# Mutating a nanobody against a Dyella DUF1508 protein

The target, a DUF1508 domain-containing protein from Dyella: MSRDSVSIWSEEAPDGRFVGCYRVLHQGVQIAQDRTTRAYATRHEAEEAARSAANLARDAQGNADMTLRH

The starting nanobody: QVQLVESGGGSVQAGGSLRLSCAASGTTSSIYNYGWFRQAPGKEREGVAALNTGDGSTYYADSVKGRFTVSLDNAKNTVYLQMNSLKPEDTALYYCAALVGYDSPYGYRVFGFYWGQGTQVTVSA

A model of the two together, with the target as the first chain:
Amino acid sequence: MSRDSVSIWSEEAPDGRFVGCYRVLHQGVQIAQDRTTRAYATRHEAEEAARSAANLARDAQGNADMTLRH
Amino acid sequence: QVQLVESGGGSVQAGGSLRLSCAASGTTSSIYNYGWFRQAPGKEREGVAALNTGDGSTYYADSVKGRFTVSLDNAKNTVYLQMNSLKPEDTALYYCAALVGYDSPYGYRVFGFYWGQGTQVTVSA
Repeated sequence: MSRDSVSIWSEEAPDGRFVGCYRVLHQGVQIAQDRTTRAYATRHEAEEAARSAANLARDAQGNADMTLRH
Repeated sequence: QVQLVESGGGSVQAGGSLRLSCAASGTTSSIYNYGWFRQAPGKEREGVAALNTGDGSTYYADSVKGRFTVSLDNAKNTVYLQMNSLKPEDTALYYCAALVGYDSPYGYRVFGFYWGQGTQVTVSA
């Protein structure tokens, strides 16, 4: 049973460009939700940036889990 | 940097209630998410509840929905876990966690993830 997920999407900024958005769930609970601080010309670029940010958030959580285990 | 200190753990009979507290200190304005996790002996750690500091949305593991409530007192930088209708299977070491955001040159924030030391909850039949 996988309770981990990453959701990626984009939102249109006021200037017609796009910001990337993501949500990370771990073990059934949301651990991260954020938007890119830069706007991008296309939804694809915005969503790729959001995917990169989401992956780093999951890596940070995974590293913290390892430091708890002795 | 962020420090988290849990308190409020203890022993209680099944059907009872406990409230856990997690006091955050340091650069607490950068905390984007608080979470509660638990680990019982011989089991993997599992997520219990989480709260997003931006929009206040909350999330719960299915096993605790309707029984546990997470909340935040921003003035005290303290997140709570109210645990009602406790069952023996809720026995575990409970951890507070925080996701802290940092600006980056990459066009998105990067994050550090921090754990507290844990507080023991024991529920007897």

The site spans the target's strand residues from Tyr22 to Arg35, neighbouring loops, and a helical face from Ala49 to Asp65. The nanobody meets it with all three CDR loops and part of its framework. Numbering is sequential along each chain and follows no antibody scheme.

All structures and binding outcomes here are computed predictions, not measurements. Each trial mutates the current lead, which at first is the starting nanobody.

## Trial 1: F111I

Phe111 in CDR3 rests against the target's Asp34 and Ala57. Is complex formation favoured or disfavoured by isoleucine here?

Prediction: Strongly disfavoured. No reliable binding pose emerges. A short, branched side chain probably cannot fill the space the ring occupies between strand and helix.

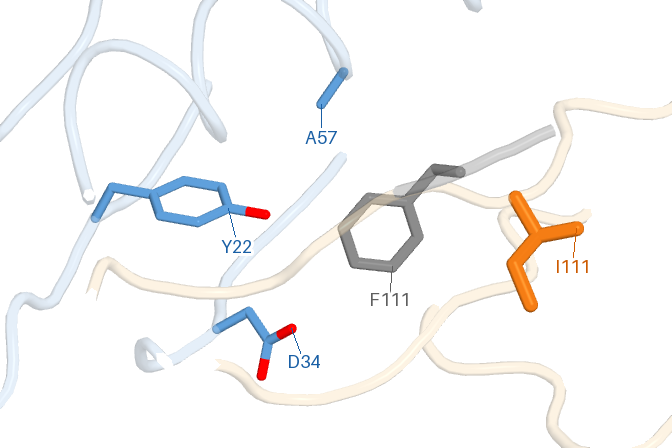
F111I overlaid on the lead's pose, with the old side chain gray, the new one orange, and target Tyr22, Asp34 and Ala57 blue. Only one of the repeated predictions is pictured each time, with dashes for its possible hydrogen bonds; the discussion ignores those that don't recur across predictions.

## Trial 2: N52E

Asn52 in CDR2 only grazes the target's Gln30 and Gln33. Assess whether glutamate here damages binding.

Prediction: It does; binding suffers badly. The complex cannot be modelled with confidence. Such light contacts explain little, though a negative charge may be unwelcome beside this strand.

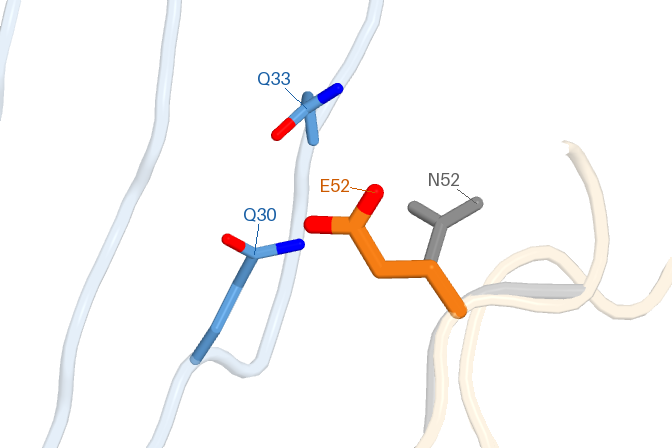
N52E overlaid on the lead's pose, with target Gln30 and Gln33.

## Trial 3: A50S

Ala50 in CDR2 makes faint contact with the target's Val29 and Gln30. What's the likely effect of serine?

Prediction: Likely a large gain in binding. Ser50 sits against Val29 and hydrogen-bonds to the Gln30 backbone. Its hydroxyl apparently reaches a polar partner while adding little bulk. A50S joins the current lead.

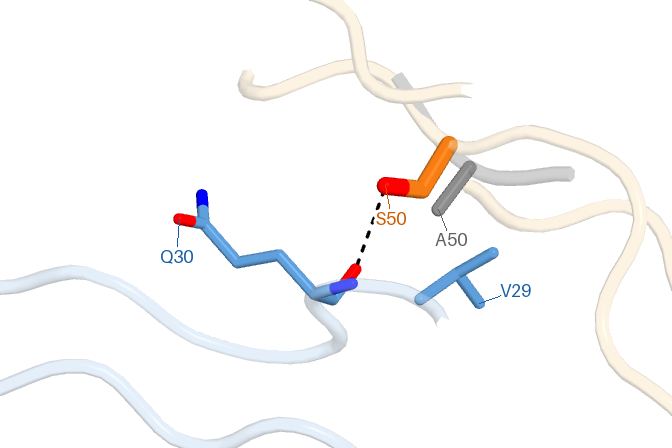
A50S beside target Val29 and Gln30.

## Trial 4: Y106G

Tyr106 in CDR3 brushes the target's Arg38 and Tyr40. Does glycine here favour or disfavour complex formation?

Prediction: It strongly disfavours it. Gly106 brushes the same residues, so the contacts do not explain the loss. Glycine's flexibility may loosen the loop that presents the binder's Gly107 and Tyr108.

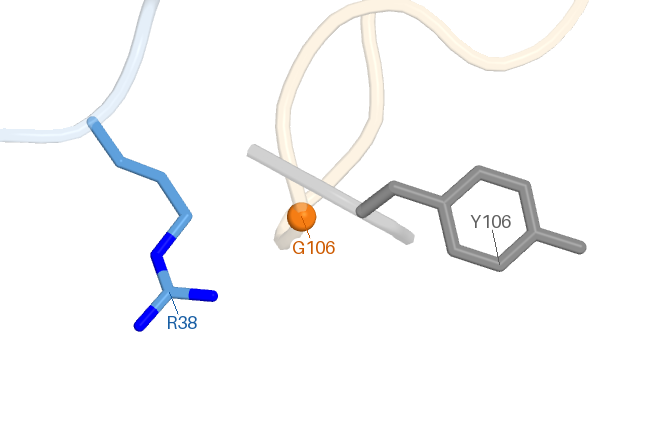
Y106G beside target Arg38.

## Trial 5: F111Y

In the current lead, Phe111 lies against the target's Tyr22 and Ala57. Assess whether tyrosine here damages binding.

Prediction: It doesn't; binding improves. Tyr111 keeps both contacts, adds the target's Leu56, and hydrogen-bonds to Tyr22 and Asp34. The hydroxyl seems to satisfy the polar edge of a pocket that the ring already fits. F111Y is carried forward alongside A50S.

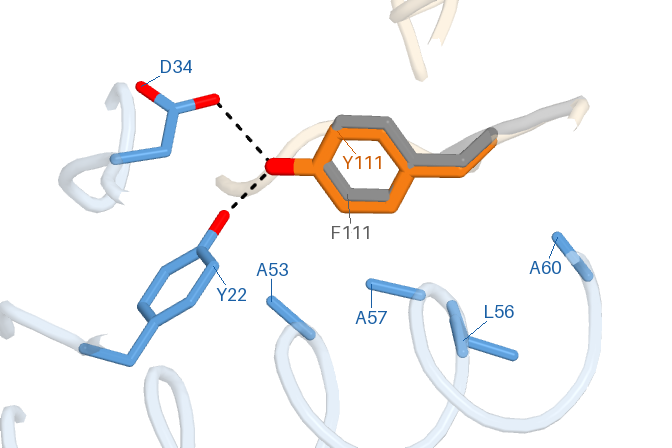
F111Y among target Tyr22, Asp34, Leu56 and Ala57.

## Trial 6: R109Y

Arg109 in CDR3 forms a salt bridge with the target's Asp34 and leans on Thr37. What's the likely effect of tyrosine?

Prediction: Likely a large loss in binding. No dependable pose is found. A neutral ring cannot pair with the charge on Asp34, which is the probable cause.

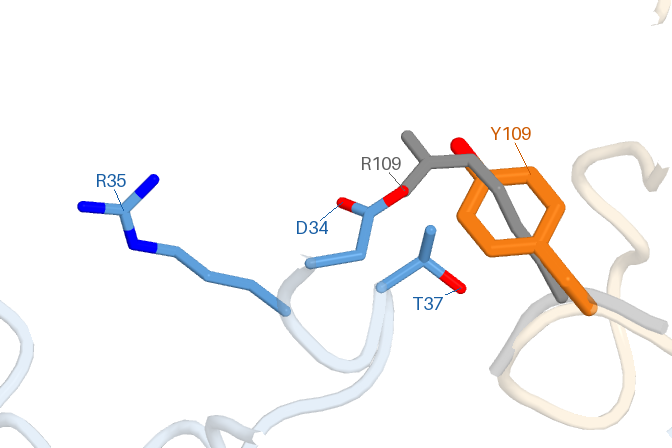
R109Y near target Asp34, Arg35 and Thr37.

## Trial 7: Y59S

Tyr59 in CDR2 covers the target's Leu25, Val29 and Gln30. Is complex formation favoured or disfavoured by serine?

Prediction: Neither; formation is essentially unaffected. Ser59 gives up the packing but hydrogen-bonds to the Gln30 backbone. Either the bond compensates or the ring contributes little. The current lead keeps Tyr59.

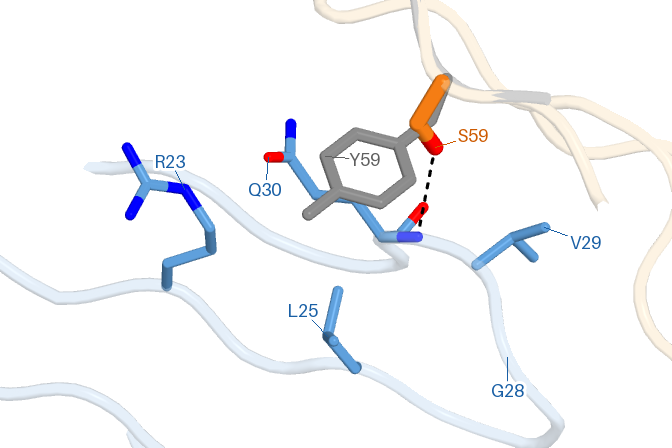
Y59S near target Leu25, Val29 and Gln30.

## Trial 8: Y108N

Tyr108 in CDR3 nestles among the target's Thr36, Ala49, Ser52, Ala53 and Leu56, and its backbone hydrogen-bonds to Thr37. Does asparagine here damage binding?

Prediction: It does, severely. The variant finds no convincing placement. The small helix side chains leave room for a broad ring, and a short polar amide presumably leaves that space unfilled.

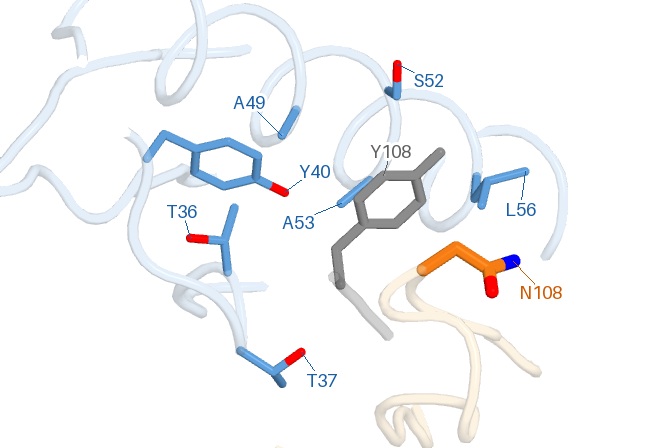
Y108N overlaid on the lead's pose, with target Thr36, Ala49, Ser52, Ala53 and Leu56.

## Trial 9: N33R

Asn33 in CDR1 hydrogen-bonds to the backbone of the target's Gln30 and touches Ile31. What's the likely effect of arginine?

Prediction: Likely a steep loss in binding. The pose becomes uncertain. Asparagine meets the strand at short range, where a long, charged side chain probably cannot fit.

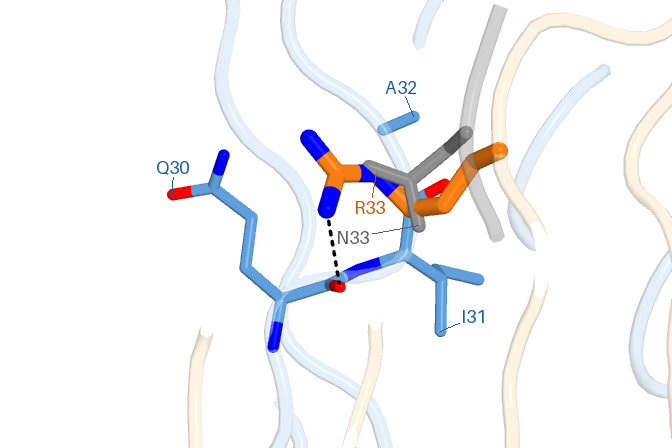
N33R near target Gln30, Ile31 and Ala32.

## Trial 10: Y111L

Tyr111 hydrogen-bonds to the target's Tyr22 and Asp34 while packing against Tyr22, Leu56 and Ala57. Is complex formation favoured or disfavoured by leucine?

Prediction: Heavily disfavoured. No trustworthy complex results. Phenylalanine also lacks the hydroxyl yet holds a pose, so losing the flat ring is probably the greater harm.

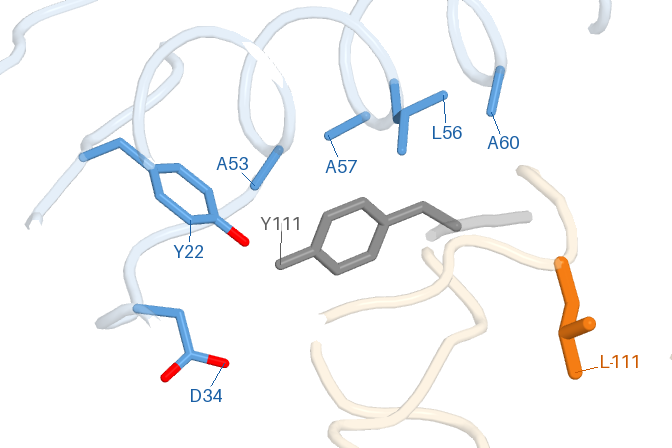
Y111L among target Tyr22, Asp34, Leu56 and Ala57.

## Trial 11: S50D

Ser50 hydrogen-bonds to the backbone of the target's Gln30. Assess whether aspartate here damages binding.

Prediction: It does; binding suffers greatly. Asp50 touches Gln30 without the bond. Three other hydrogen bonds vanish too: binder Asn33 to target Gln30, binder Arg45 to target Gln27, and binder Asp55 to target Gln33. A carboxylate is larger than a hydroxyl and cannot donate a hydrogen bond, so it may push the strand out of alignment.

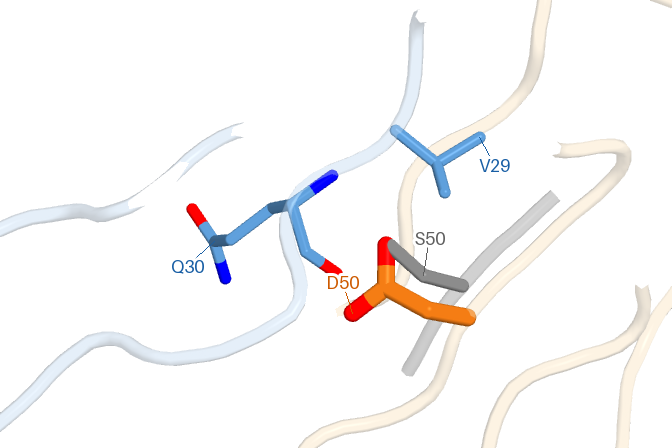
S50D beside target Val29 and Gln30.

## Trial 12: N52D

In the current lead, Asn52 hydrogen-bonds to the backbone of the target's Gln33. What's the likely effect of aspartate?

Prediction: Likely a loss in binding. Asp52 only skims Gln30 and Gln33, and the binder's Asn33 loses its bond to the Gln30 backbone. Aspartate has nearly the same shape as asparagine, which implicates the new charge or the missing amide donor. Glutamate shares both features.

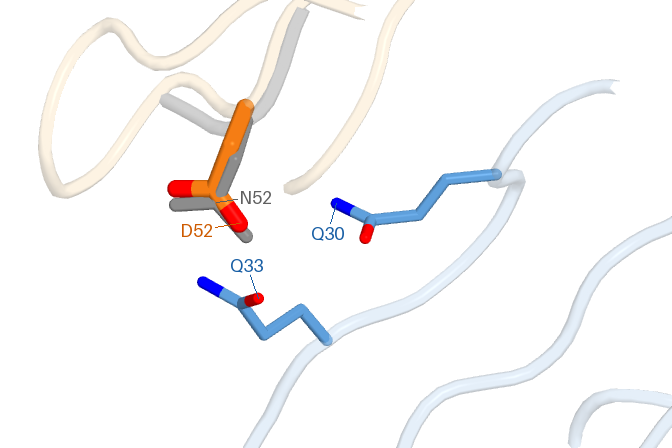
N52D beside target Gln30 and Gln33.

## Trial 13: Y111R

Tyr111 links the target's Tyr22 and Asp34 to Leu56 and Ala57 on the helix. Does arginine here favour or disfavour complex formation?

Prediction: It sharply disfavours it. No credible pose appears. Arginine could in principle pair with Asp34, but that residue already engages the binder's Arg109, and a flexible chain is probably a poor substitute for the ring.

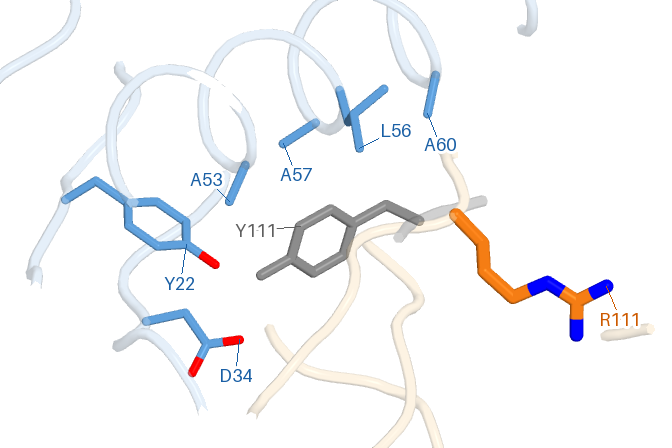
Y111R overlaid on the lead's pose, with target Tyr22, Asp34, Leu56 and Ala57.

## Trial 14: Y59R

Tyr59 lies across the target's Leu25, Val29 and Gln30. Does arginine here damage binding?

Prediction: It doesn't; binding is about level. Arg59 still rests on Leu25 and Val29. Elsewhere, the binder's Asn33 gains a hydrogen bond and Ser50 a packing contact with target Gln30, while Asn52 settles against target Gln33, all without clear benefit. With serine also tolerated, this position appears permissive. Tyr59 stays.

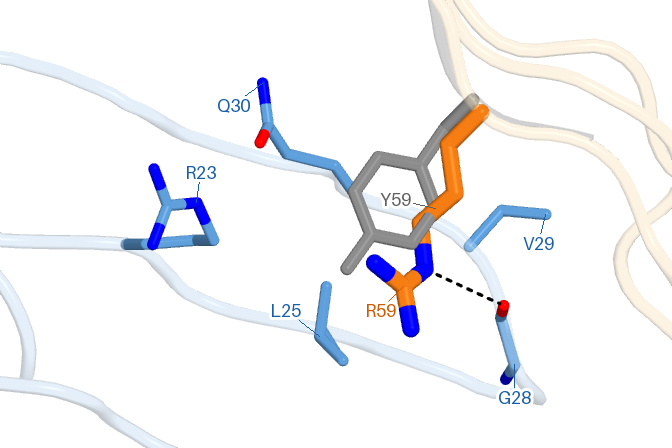
Y59R near target Leu25, Val29 and Gln30.

## Trial 15: F113H

Phe113 in CDR3 fits among the target's Ile31, Ala60, Gln61 and Ala64. What's the likely effect of histidine?

Prediction: Likely a major loss in binding. His113 keeps Ala60 and Gln61 and hydrogen-bonds to the latter, but loses Ile31 and Ala64. The hydrogen bonds from binder Asn33 to target Gln30 and from binder Trp115 to target Asp65 also go. One new polar bond apparently cannot repay the lost hydrophobic packing.

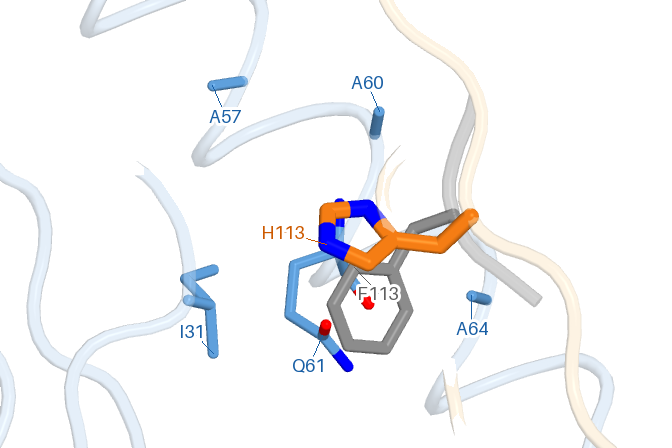
F113H among target Ile31, Ala60, Gln61 and Ala64.

## Trial 16: Y111I

Tyr111 offers its ring to the target's Tyr22, Leu56 and Ala57, and hydrogen bonds to Tyr22 and Asp34. Is complex formation favoured or disfavoured by isoleucine?

Prediction: Strongly disfavoured. As in the first trial, no firm pose emerges, even with Ser50 now present. Hydrophobicity without an aromatic shape seems insufficient here.

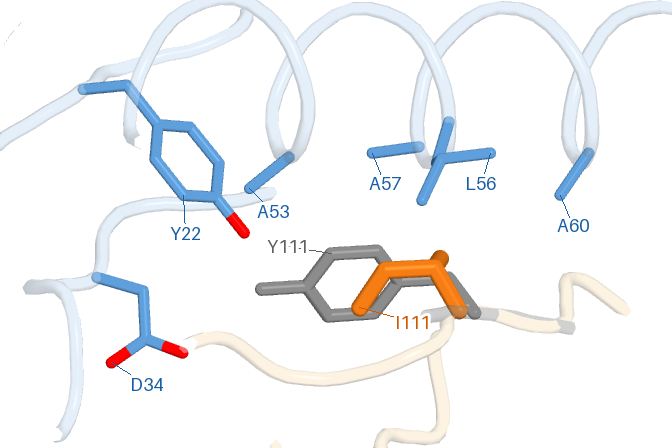
Y111I among target Tyr22, Asp34, Leu56 and Ala57.

## Trial 17: R109W

Arg109 pairs with the target's Asp34 and contacts Thr37. Assess whether tryptophan here damages binding.

Prediction: It does; binding suffers heavily. The nanobody cannot be placed reliably. Tryptophan, like tyrosine, is bulky and uncharged, supporting the inference that the salt bridge matters.

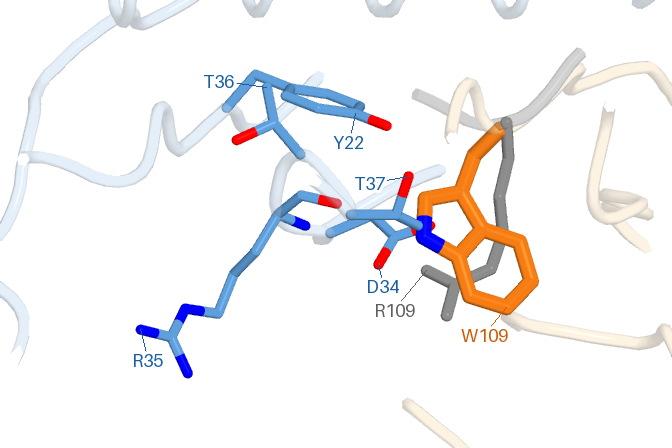
R109W overlaid on the lead's pose, with target Asp34, Arg35 and Thr37.

## Trial 18: L99P

Leu99, at the base of CDR3, contacts the target's Ala32. What's the likely effect of proline?

Prediction: Likely a large loss in binding. No well-defined complex forms in the model. Proline removes a backbone hydrogen-bond donor and restricts the chain, so it may distort CDR3 as well as shorten the reach to Ala32.

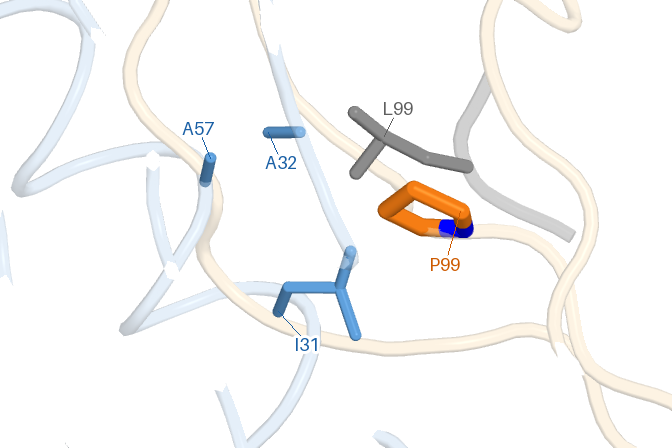
L99P overlaid on the lead's pose, with target Ile31, Ala32 and Ala57.

## The final design

The best design carries A50S/F111Y. It has a confidently modelled interface and is predicted to bind far better than the starting nanobody.

Its sequence: QVQLVESGGGSVQAGGSLRLSCAASGTTSSIYNYGWFRQAPGKEREGVASLNTGDGSTYYADSVKGRFTVSLDNAKNTVYLQMNSLKPEDTALYYCAALVGYDSPYGYRVYGFYWGQGTQVTVSA

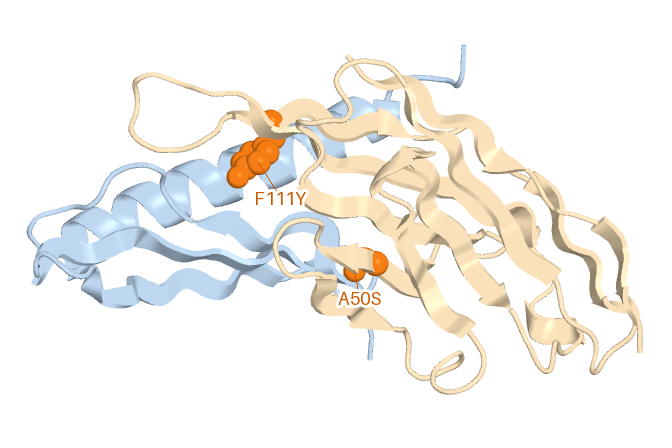
The whole final complex, with the target pale blue, the binder pale orange, and the side chains that differ from the start as orange spheres.

## What this target wants from a binder

The predictions favour three aromatic rings from CDR3 along the target's helix. These are Tyr108 over Ala49 to Leu56, Tyr111 reaching Tyr22 and Asp34 with its hydroxyl, and a nonpolar Phe113 between Ile31 and Ala64. The binder's Arg109 supplies a positive charge for the target's Asp34.

Along the target's strand from Gln30 to Gln33, they favour compact, neutral side chains that hydrogen-bond to the backbone: the binder's Asn33, Ser50 and Asn52. Binder position 59 accepts tyrosine, serine or arginine. The binder's Arg45, Gly107 and Trp115 also make modelled polar contacts, but their importance is untested.

In the binder, the predictions argue against acids at 50 or 52, arginine at 33, non-aromatic residues at 111, smaller polar ones at 108 or 113, and aromatics at 109. They also favour keeping Leu99 and Tyr106 over proline and glycine, probably to preserve the shape of CDR3.